The binder covered a patch of the target where a helix, a proline-containing loop and the exposed edge of a β-strand lay side by side. The target was a mitomycin antibiotics/polyketide fumonisin biosynthesis protein from Actinomycetota, and the binder was a 63-residue miniprotein. All structures and binding outcomes here were predicted by a model, and none was measured experimentally.

Target sequence: MTDSVGLTEQERYLFDLHGYVVRRGVLSVNEVQALNVAVDLLALPEPAAPIMSQRFSRHLSSARCFRDLIDHRAVLDVMIELCGEYVRLDHAYGIAMNPGQSGLGLHGGGTPHDPAQYYEVRAGRMYNGLVSAQWALVDHRPGDGGFGCIPGSHRASFPLPSPVPLDWVTEVTLTAGDVVIFTEALTHCTLAWRGSGPRRTLLYKYAPGHLAWGKNYVEDLSELAASGALTPRQRVLMDPPSVSPRQSLLAYRD

Starting binder sequence: MKKYLVTVFAKNKNGFELEVEYYVEFDISKEEVKKQAKEIGAPHLEDATKARVEVEEYDDDDQ

The two are predicted to dock like this:
Amino acid sequence: MTDSVGLTEQERYLFDLHGYVVRRGVLSVNEVQALNVAVDLLALPEPAAPIMSQRFSRHLSSARCFRDLIDHRAVLDVMIELCGEYVRLDHAYGIAMNPGQSGLGLHGGGTPHDPAQYYEVRAGRMYNGLVSAQWALVDHRPGDGGFGCIPGSHRASFPLPSPVPLDWVTEVTLTAGDVVIFTEALTHCTLAWRGSGPRRTLLYKYAPGHLAWGKNYVEDLSELAASGALTPRQRVLMDPPSVSPRQSLLAYRD
Amino acid sequence: MKKYLVTVFAKNKNGFELEVEYYVEFDISKEEVKKQAKEIGAPHLEDATKARVEVEEYDDDDQ
Repeated sequence: MTDSVGLTEQERYLFDLHGYVVRRGVLSVNEVQALNVAVDLLALPEPAAPIMSQRFSRHLSSARCFRDLIDHRAVLDVMIELCGEYVRLDHAYGIAMNPGQSGLGLHGGGTPHDPAQYYEVRAGRMYNGLVSAQWALVDHRPGDGGFGCIPGSHRASFPLPSPVPLDWVTEVTLTAGDVVIFTEALTHCTLAWRGSGPRRTLLYKYAPGHLAWGKNYVEDLSELAASGALTPRQRVLMDPPSVSPRQSLLAYRD
Repeated sequence: MKKYLVTVFAKNKNGFELEVEYYVEFDISKEEVKKQAKEIGAPHLEDATKARVEVEEYDDDDQ
């Protein structure tokens, strides 16, 4: 039993090198099915006009399977290493796209500079602002699109040039039940979706305990935390941003 | 072409209060996007007259 490290040595090296790692097969087929049913039950609207992408949020209260991902063991231990023992969930949303939708352009990291989207290593320890876990609910095969990034760009110190050559962007392929974990300092995008059916992903974004991305997200999660629907560990992850006092997730690892 | 983030706050037909966001690119005014955004969300809302819509113009650097 190791005390704190969520990443393997190989994963840590690759995260530092590329700005992301993929964990394969984390969710079982049954877990993926339950999540897709839960999304179906949200009855997301079908837009009447062309859209580039659809997000949905405030869904965590609607199903336990969405809440189970907040502190999934395969992600929580990694977030403790990347964001520290006082890590908090900053916000969560899902993405739904139909084939033919164009996605979102490159963003993150040094374009433009964002003091909450950083990656630094000092004395053998990683320090991150926002870090994302993106769960695939459907397959993202080669050529389907979806999550794209410029590997290594989380360490780039200069503005992203314009235009960006397409061959700088790596398409990250996934199977349903995989999770990609990436620092928000990584330049990334949503590539146009060309899969055989709808794209669905669930994103959970974490921050060090003292950081918040947006005031409205803090307010939204505070309401959920007060609802009684969360486990003690999930509730600690929902604590509003603070430096002190703050509960350590190390006391809740199990 | 202009890029918009359209946010719809509404209770869906299954009783869940949701926030749904649409990233869109149109060659029309913000006022017209706001009108269309209500129509986009209305078919799935328990009472479309209660839906709240926010429209914000953005560039690619926004999340």

The binder's second strand paired with the target's edge, with E19, E21 and Y23 forming backbone hydrogen bonds to target S57, R55 and M52/S53, respectively. Binder N12, N14, F16 and L18 gathered around the helix end at target L41 and L42, while H44, on the binder's helix, met the loop beyond it. Each variant was made from and compared with the template, meaning the best design up to that point.

The first variant carried D61→T and D62→N in the binder's tail, where the aspartates had grazed target L106 and H107. Predicted affinity was essentially unchanged, and the starting design remained the template. Neither new residue held a lasting contact, suggesting that these peripheral charges mattered little.

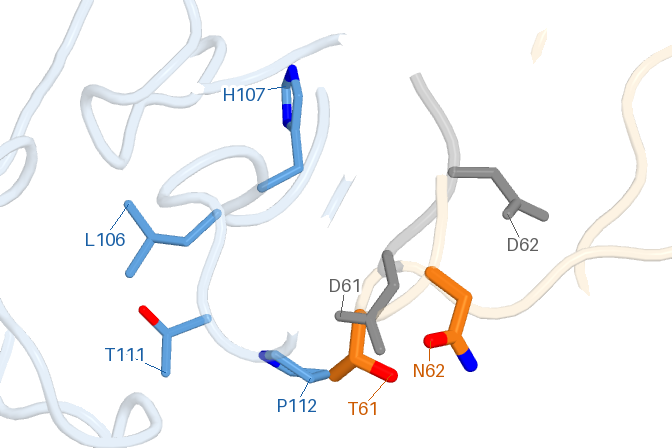
D61→T and D62→N near target L106 and H107, with old side chains in gray, new ones in orange and target residues in blue. Each close-up shows one of several predicted models, with close polar atoms joined by dashes; the description keeps to bonds found in a majority of the models.

N12→W and E19→W replaced an asparagine hydrogen-bonded to the backbone of target L42 and a glutamate lying against target R58. By the model, this variant was less likely to bind. It could not be placed reliably on the target. Loss of the asparagine's bond or the bulk of either tryptophan could have been responsible.

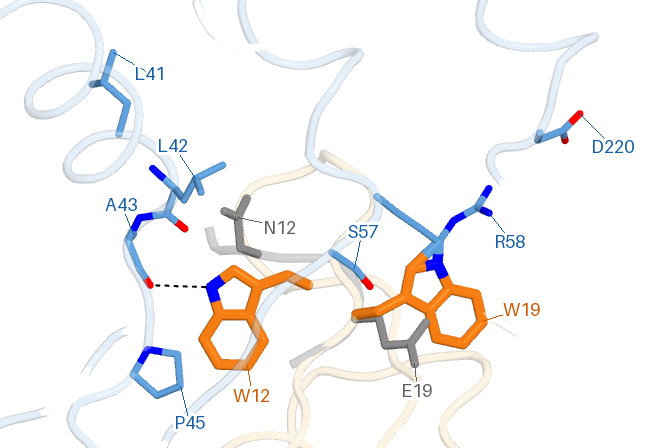
N12→W and E19→W with target L41, L42, S57 and R58.

In the pairing strand, V20→S and E21→K altered a valine resting on target Q54 and the backbone partner of target R55. Predicted affinity stayed about level, so neither was kept. S20 made only glancing contacts, while K21 preserved the backbone bond, which does not involve the side chain and may therefore have tolerated the charge reversal.

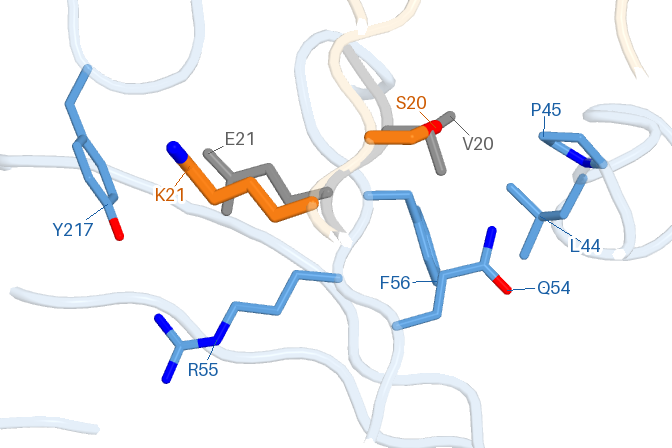
V20→S and E21→K with target P45, Q54 and R55.

L18→F enlarged a strand residue that sat against target L42 and H59, and I40→L changed a helix residue with no persistent contact. Predicted affinity was lower. The model found no dependable docking arrangement; the ring may have fitted poorly in the leucine's place, although the two mutations were not separated.

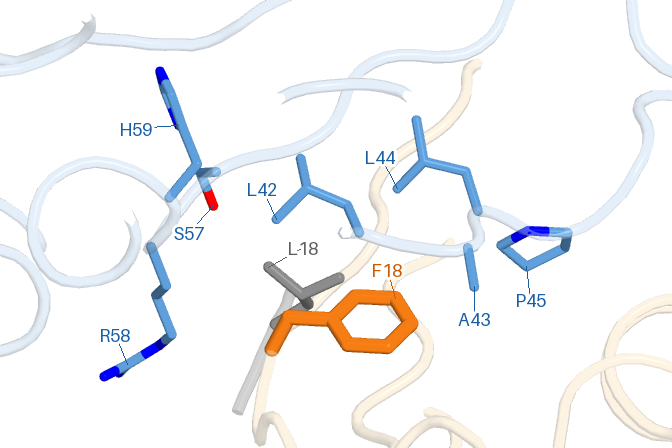
L18→F with target L42, L44 and H59.

The same leucine was changed by L18→E, alongside E17→W at a position that had only brushed target R58. The model rated this variant far less likely to bind and gave it no well-defined position. A carboxylate against target L42 would plausibly be costly to desolvate, though the tryptophan may also have contributed.

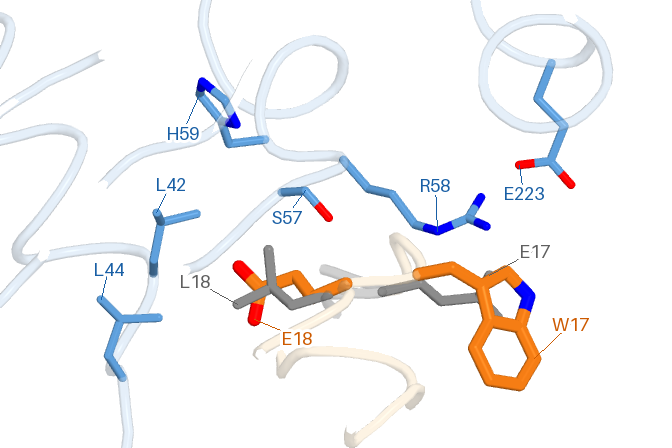
E17→W and L18→E with target L42, R58 and H59.

E19→F and V24→P changed strand residues that had contacted target S57 and R58, and target I51, respectively. Predicted affinity was much lower, and the geometry of the complex was uncertain. Proline lacks an amide hydrogen and restricts the backbone, so distortion of the pairing strand was a reasonable suspicion.

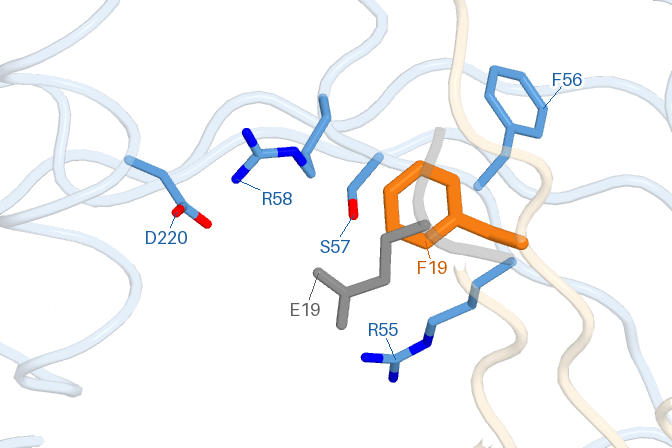
E19→F, with the variant laid onto the earlier design's pose, near target S57, R58 and D220.

E19→H and V20→D altered the adjacent residues that met target R58 and Q54. The result was less likely to bind, by the model, and yielded no trustworthy contacts. Aspartate favors strands less than valine does, which offered one possible explanation.

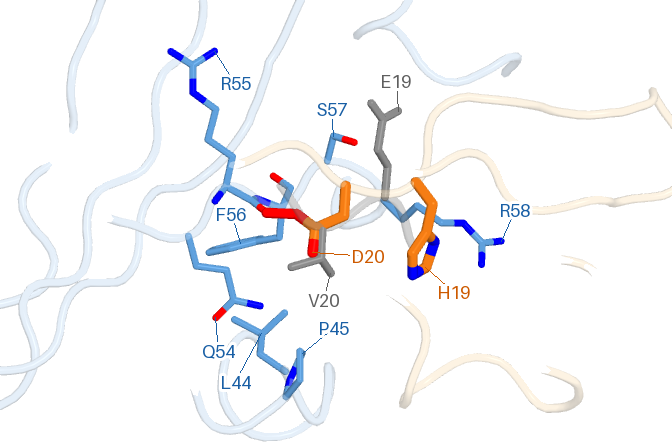
E19→H and V20→D with target P45, Q54, S57 and R58.

Y23→R and F26→V lay farther along the strand. Besides its backbone pairing, the tyrosine had hydrogen-bonded to target R55 and leaned on R55 and L104; the phenylalanine had touched target P50. Predicted affinity was much higher, and this variant became the template. R23 retained the backbone bond to target M52 and the contact with L104, V26 still met target P50, and binder H44 gained packing and a hydrogen bond with target A43. The binder may have settled differently without the two rings, but the contacts did not readily explain the gain, especially as R23 lay near the like charge of target R55.

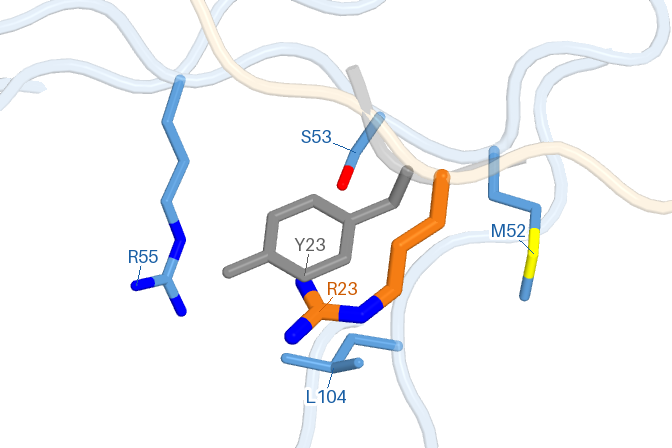
Y23→R with target M52, S53, R55 and L104.

E19→F and V24→P were then applied to this template, in which E19 met target S57 and R58, and V24 met target P50 and I51. The pair left the binder far less likely to bind, by the model. No reliable complex emerged, again consistent with proline disturbing the strand, although its effect was not isolated.

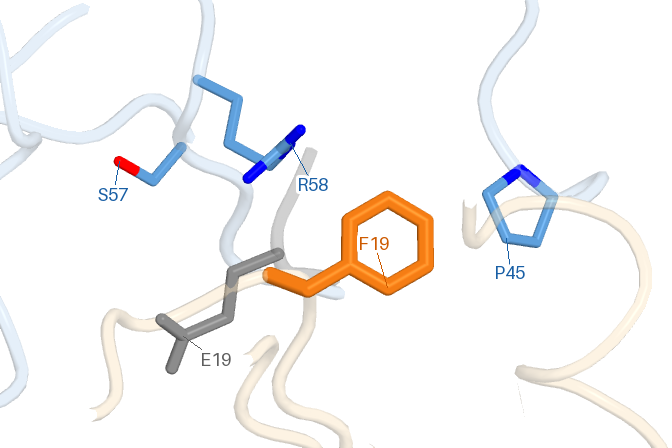
E19→F with target P45, S57 and R58.

E19→H, beside target R58, was next combined with H44→F. Binder H44 had lain along target A43, L44 and P45 and hydrogen-bonded to the A43 backbone. Predicted affinity came out lower. H19 added a hydrogen bond to target R58, whereas F44 kept only the contacts with target L44 and P45. Phenylalanine's side chain cannot donate a hydrogen bond, and that loss may have outweighed the addition.

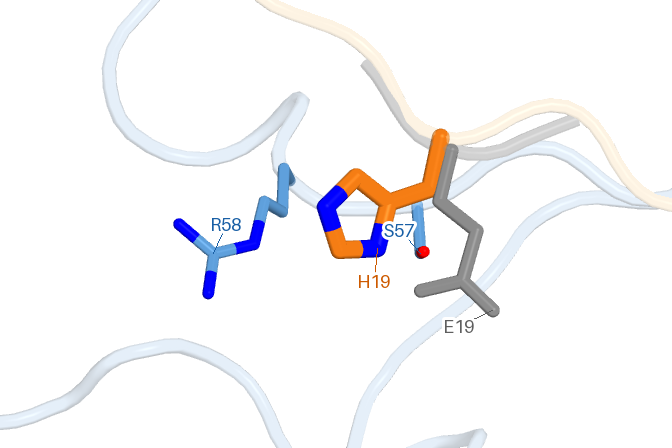
E19→H with target S57 and R58.

E25→I in the strand and G41→F in the helix replaced residues that had scarcely reached target P50 and P45, respectively. By the model, this variant was more likely to bind, and it became the template. I25 had no stable target contact, but F41 and its neighbor I40 both settled against target P45, and binder N12 gained a bond to the target L41 backbone. Some strand contacts were lost, including the bond from R23 to target M52. Aromatic rings pack well on proline, a likely source of the gain, though isoleucine may also have stabilized the strand.

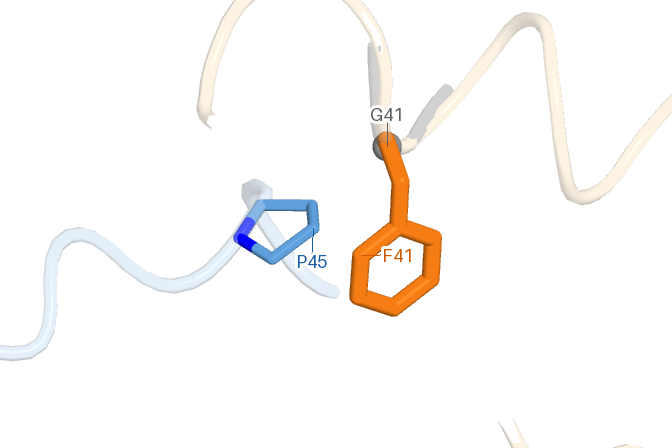
G41→F with target P45.

N12→E and Y22→V changed the asparagine bonded to the backbone of target L41 and L42 and a tyrosine resting on target I51. Predicted affinity was far lower, with no credible placement of the binder. Glutamate cannot donate hydrogen bonds to backbone carbonyls, and valine has less reach than tyrosine, so either could have removed an anchor.

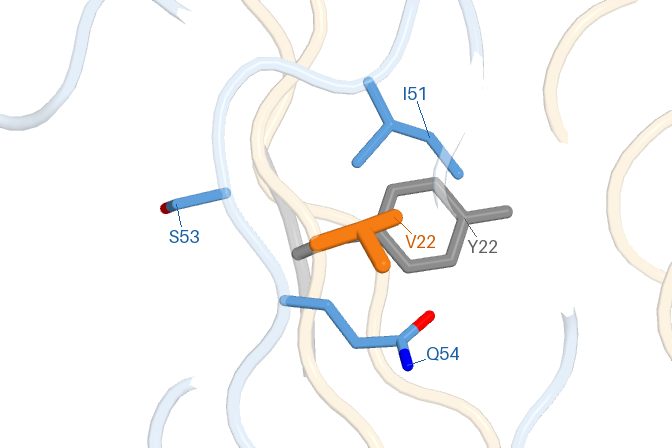
Y22→V with target I51, S53 and Q54.

E21→Q and F41→L affected the backbone partner of target R55 and the ring on target P45. The model judged the variant much less likely to bind. Both new residues retained those contacts, but binder N12, K13 and I40 lost theirs with target L41, A43 and P45, respectively. Leucine may have supported this end of the interface less well than a flat ring, although a role for Q21 remained possible.

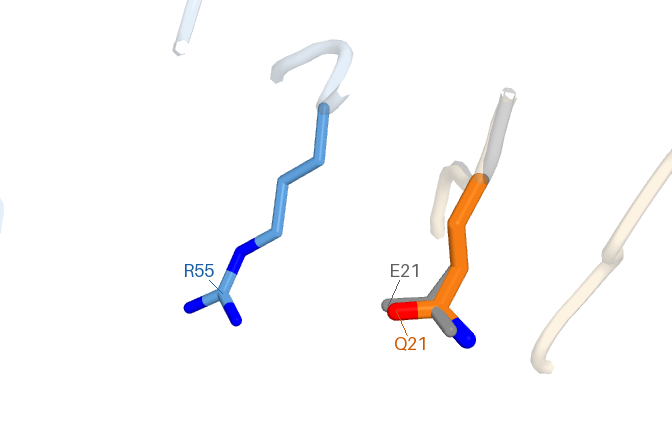
E21→Q with target R55.

E19→Y replaced the glutamate that lay on target R58 near the like charge of target D220, and R23→K changed a residue now only skimming target P50 and L104. There was no appreciable change in predicted affinity, and the template was retained. Y19 kept the backbone bond and packing, while binder F9 gained contact with target R58 and binder L18 lost target H59. Any relief of charge repulsion was apparently small or offset.

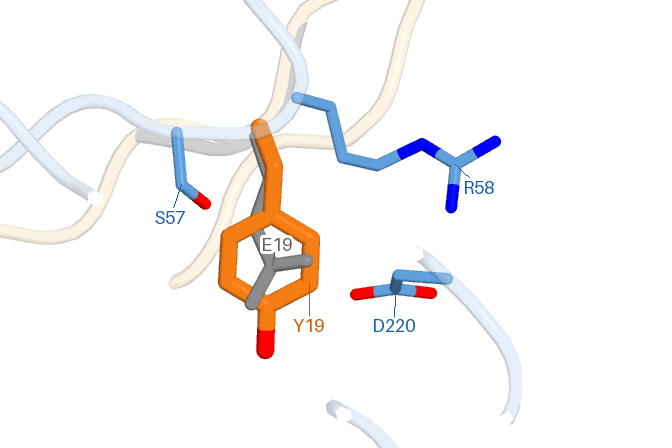
E19→Y with target S57, R58 and D220.

L18→N and F41→E put polar groups in place of the side chains covering target L42 and H59, and target P45. Much lower predicted affinity followed. N18 hydrogen-bonded to the target L42 backbone and E41 still touched target P45, but binder I40 left that proline and binder H44 lost its bond to target A43. The new hydrogen bond probably could not compensate for the reduced nonpolar packing.

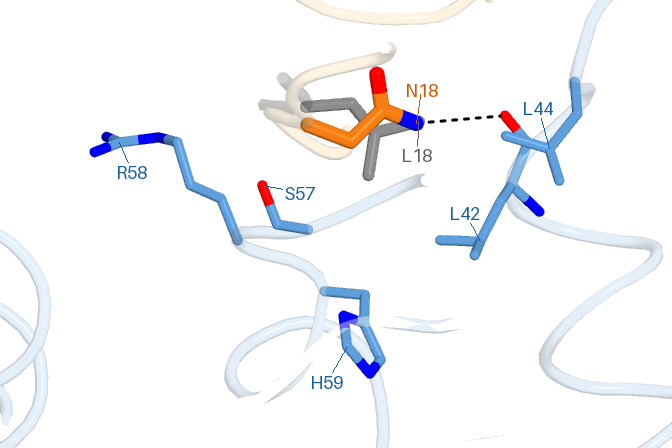
L18→N with target L42, L44 and H59.

E19→S shortened the side chain on target R58, and H44→W enlarged the one spanning target A43, L44 and P45. This variant was far less likely to bind, according to the model. S19 preserved the pairing and packing, whereas W44 touched only target P45, and binder N12, K13 and I40 each lost a contact. The indole seemed a poor fit for the histidine's site, though serine could have shared the blame.

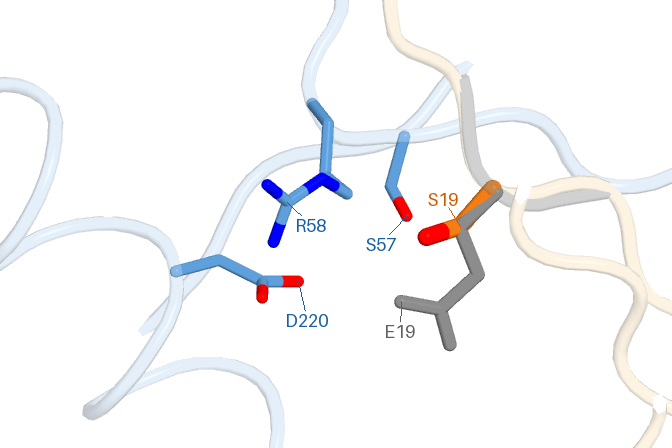
E19→S with target S57, R58 and D220.

V20→L and R23→P replaced the valine on target Q54 and the arginine loosely adjoining target P50 and L104. Predicted affinity dropped sharply. L20 reached target P45 and F56, and P23 met target M52 and L104, with a backbone bond to M52. However, binder N12, K13 and I40 lost contacts with target L41, A43 and P45, suggesting that the strand's new packing came at the expense of the neighboring patch.

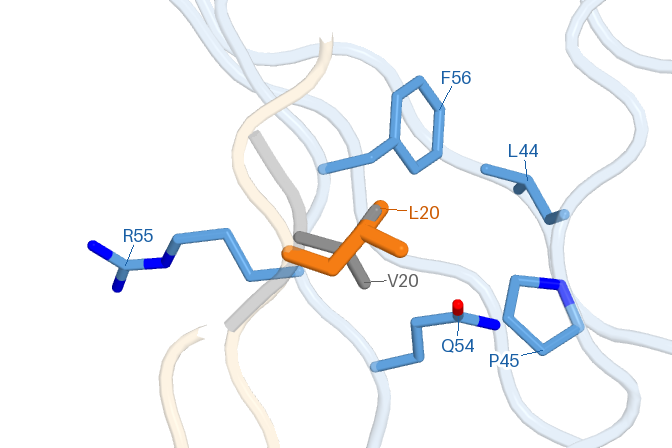
V20→L with target P45, Q54 and F56.

E19→Y and E21→L replaced the glutamates paired with target S57 and R55. By the model, binding was less likely. Both backbone bonds survived, and binder R23 regained its bond to target M52 but lay close to target R55, while binder N12 lost its bond to target L41. Because Y19 had been tolerated alongside K23, suspicion fell on L21, perhaps through removal of a negative charge near the two arginines.

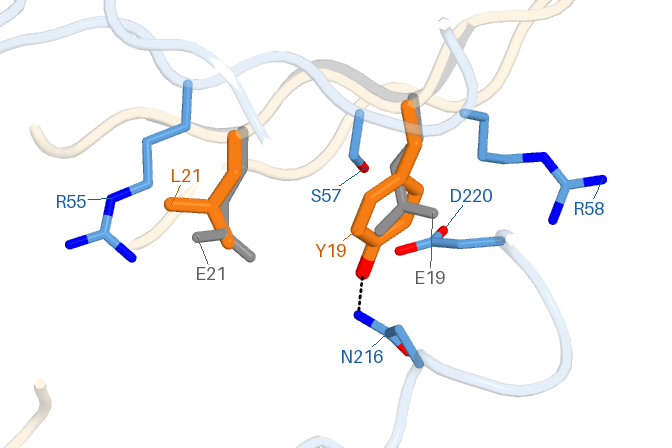
E19→Y and E21→L with target R55, S57, R58 and D220.

The best design overall carried Y23→R, E25→I, F26→V and G41→F. Its predicted affinity was far higher than that of the start, and its interface was modelled with confidence.

Final binder sequence: MKKYLVTVFAKNKNGFELEVEYRVIVDISKEEVKKQAKEIFAPHLEDATKARVEVEEYDDDDQ

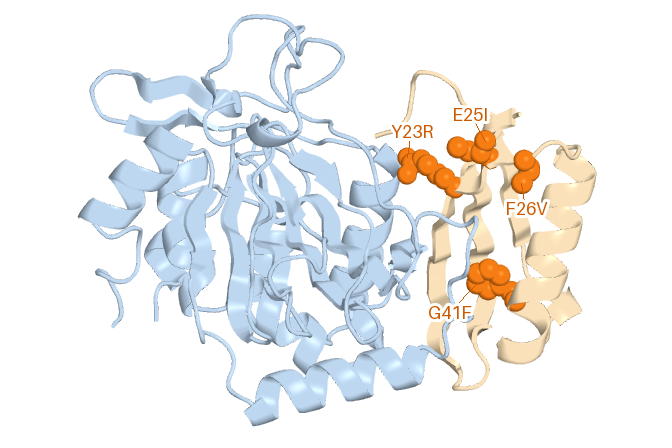
The final complex, with the target in pale blue, the binder in pale orange and side chains that differ from the start as orange spheres.

Overall, the predictions favored a binder that paired its backbone with target R55 and S57 through positions 21 and 19 while covering the target from L41 to P45. That coverage drew on a hydrogen-bond donor at binder position 12, leucine at 18, an aromatic ring at 41 supported by I40, and histidine at 44 for both packing and hydrogen bonding. Along the strand, the favored binder kept Y22 against target I51 and combined arginine at 23 with valine at 26. Positions 19 to 21 accepted some substitutions, without clear benefit. Since mutations came in pairs, individual preferences remained inferences, but the predictions argued against proline in the pairing strand, acidic residues at 12, 18, 20 or 41, and larger hydrophobic rings at 12, 18 or 44.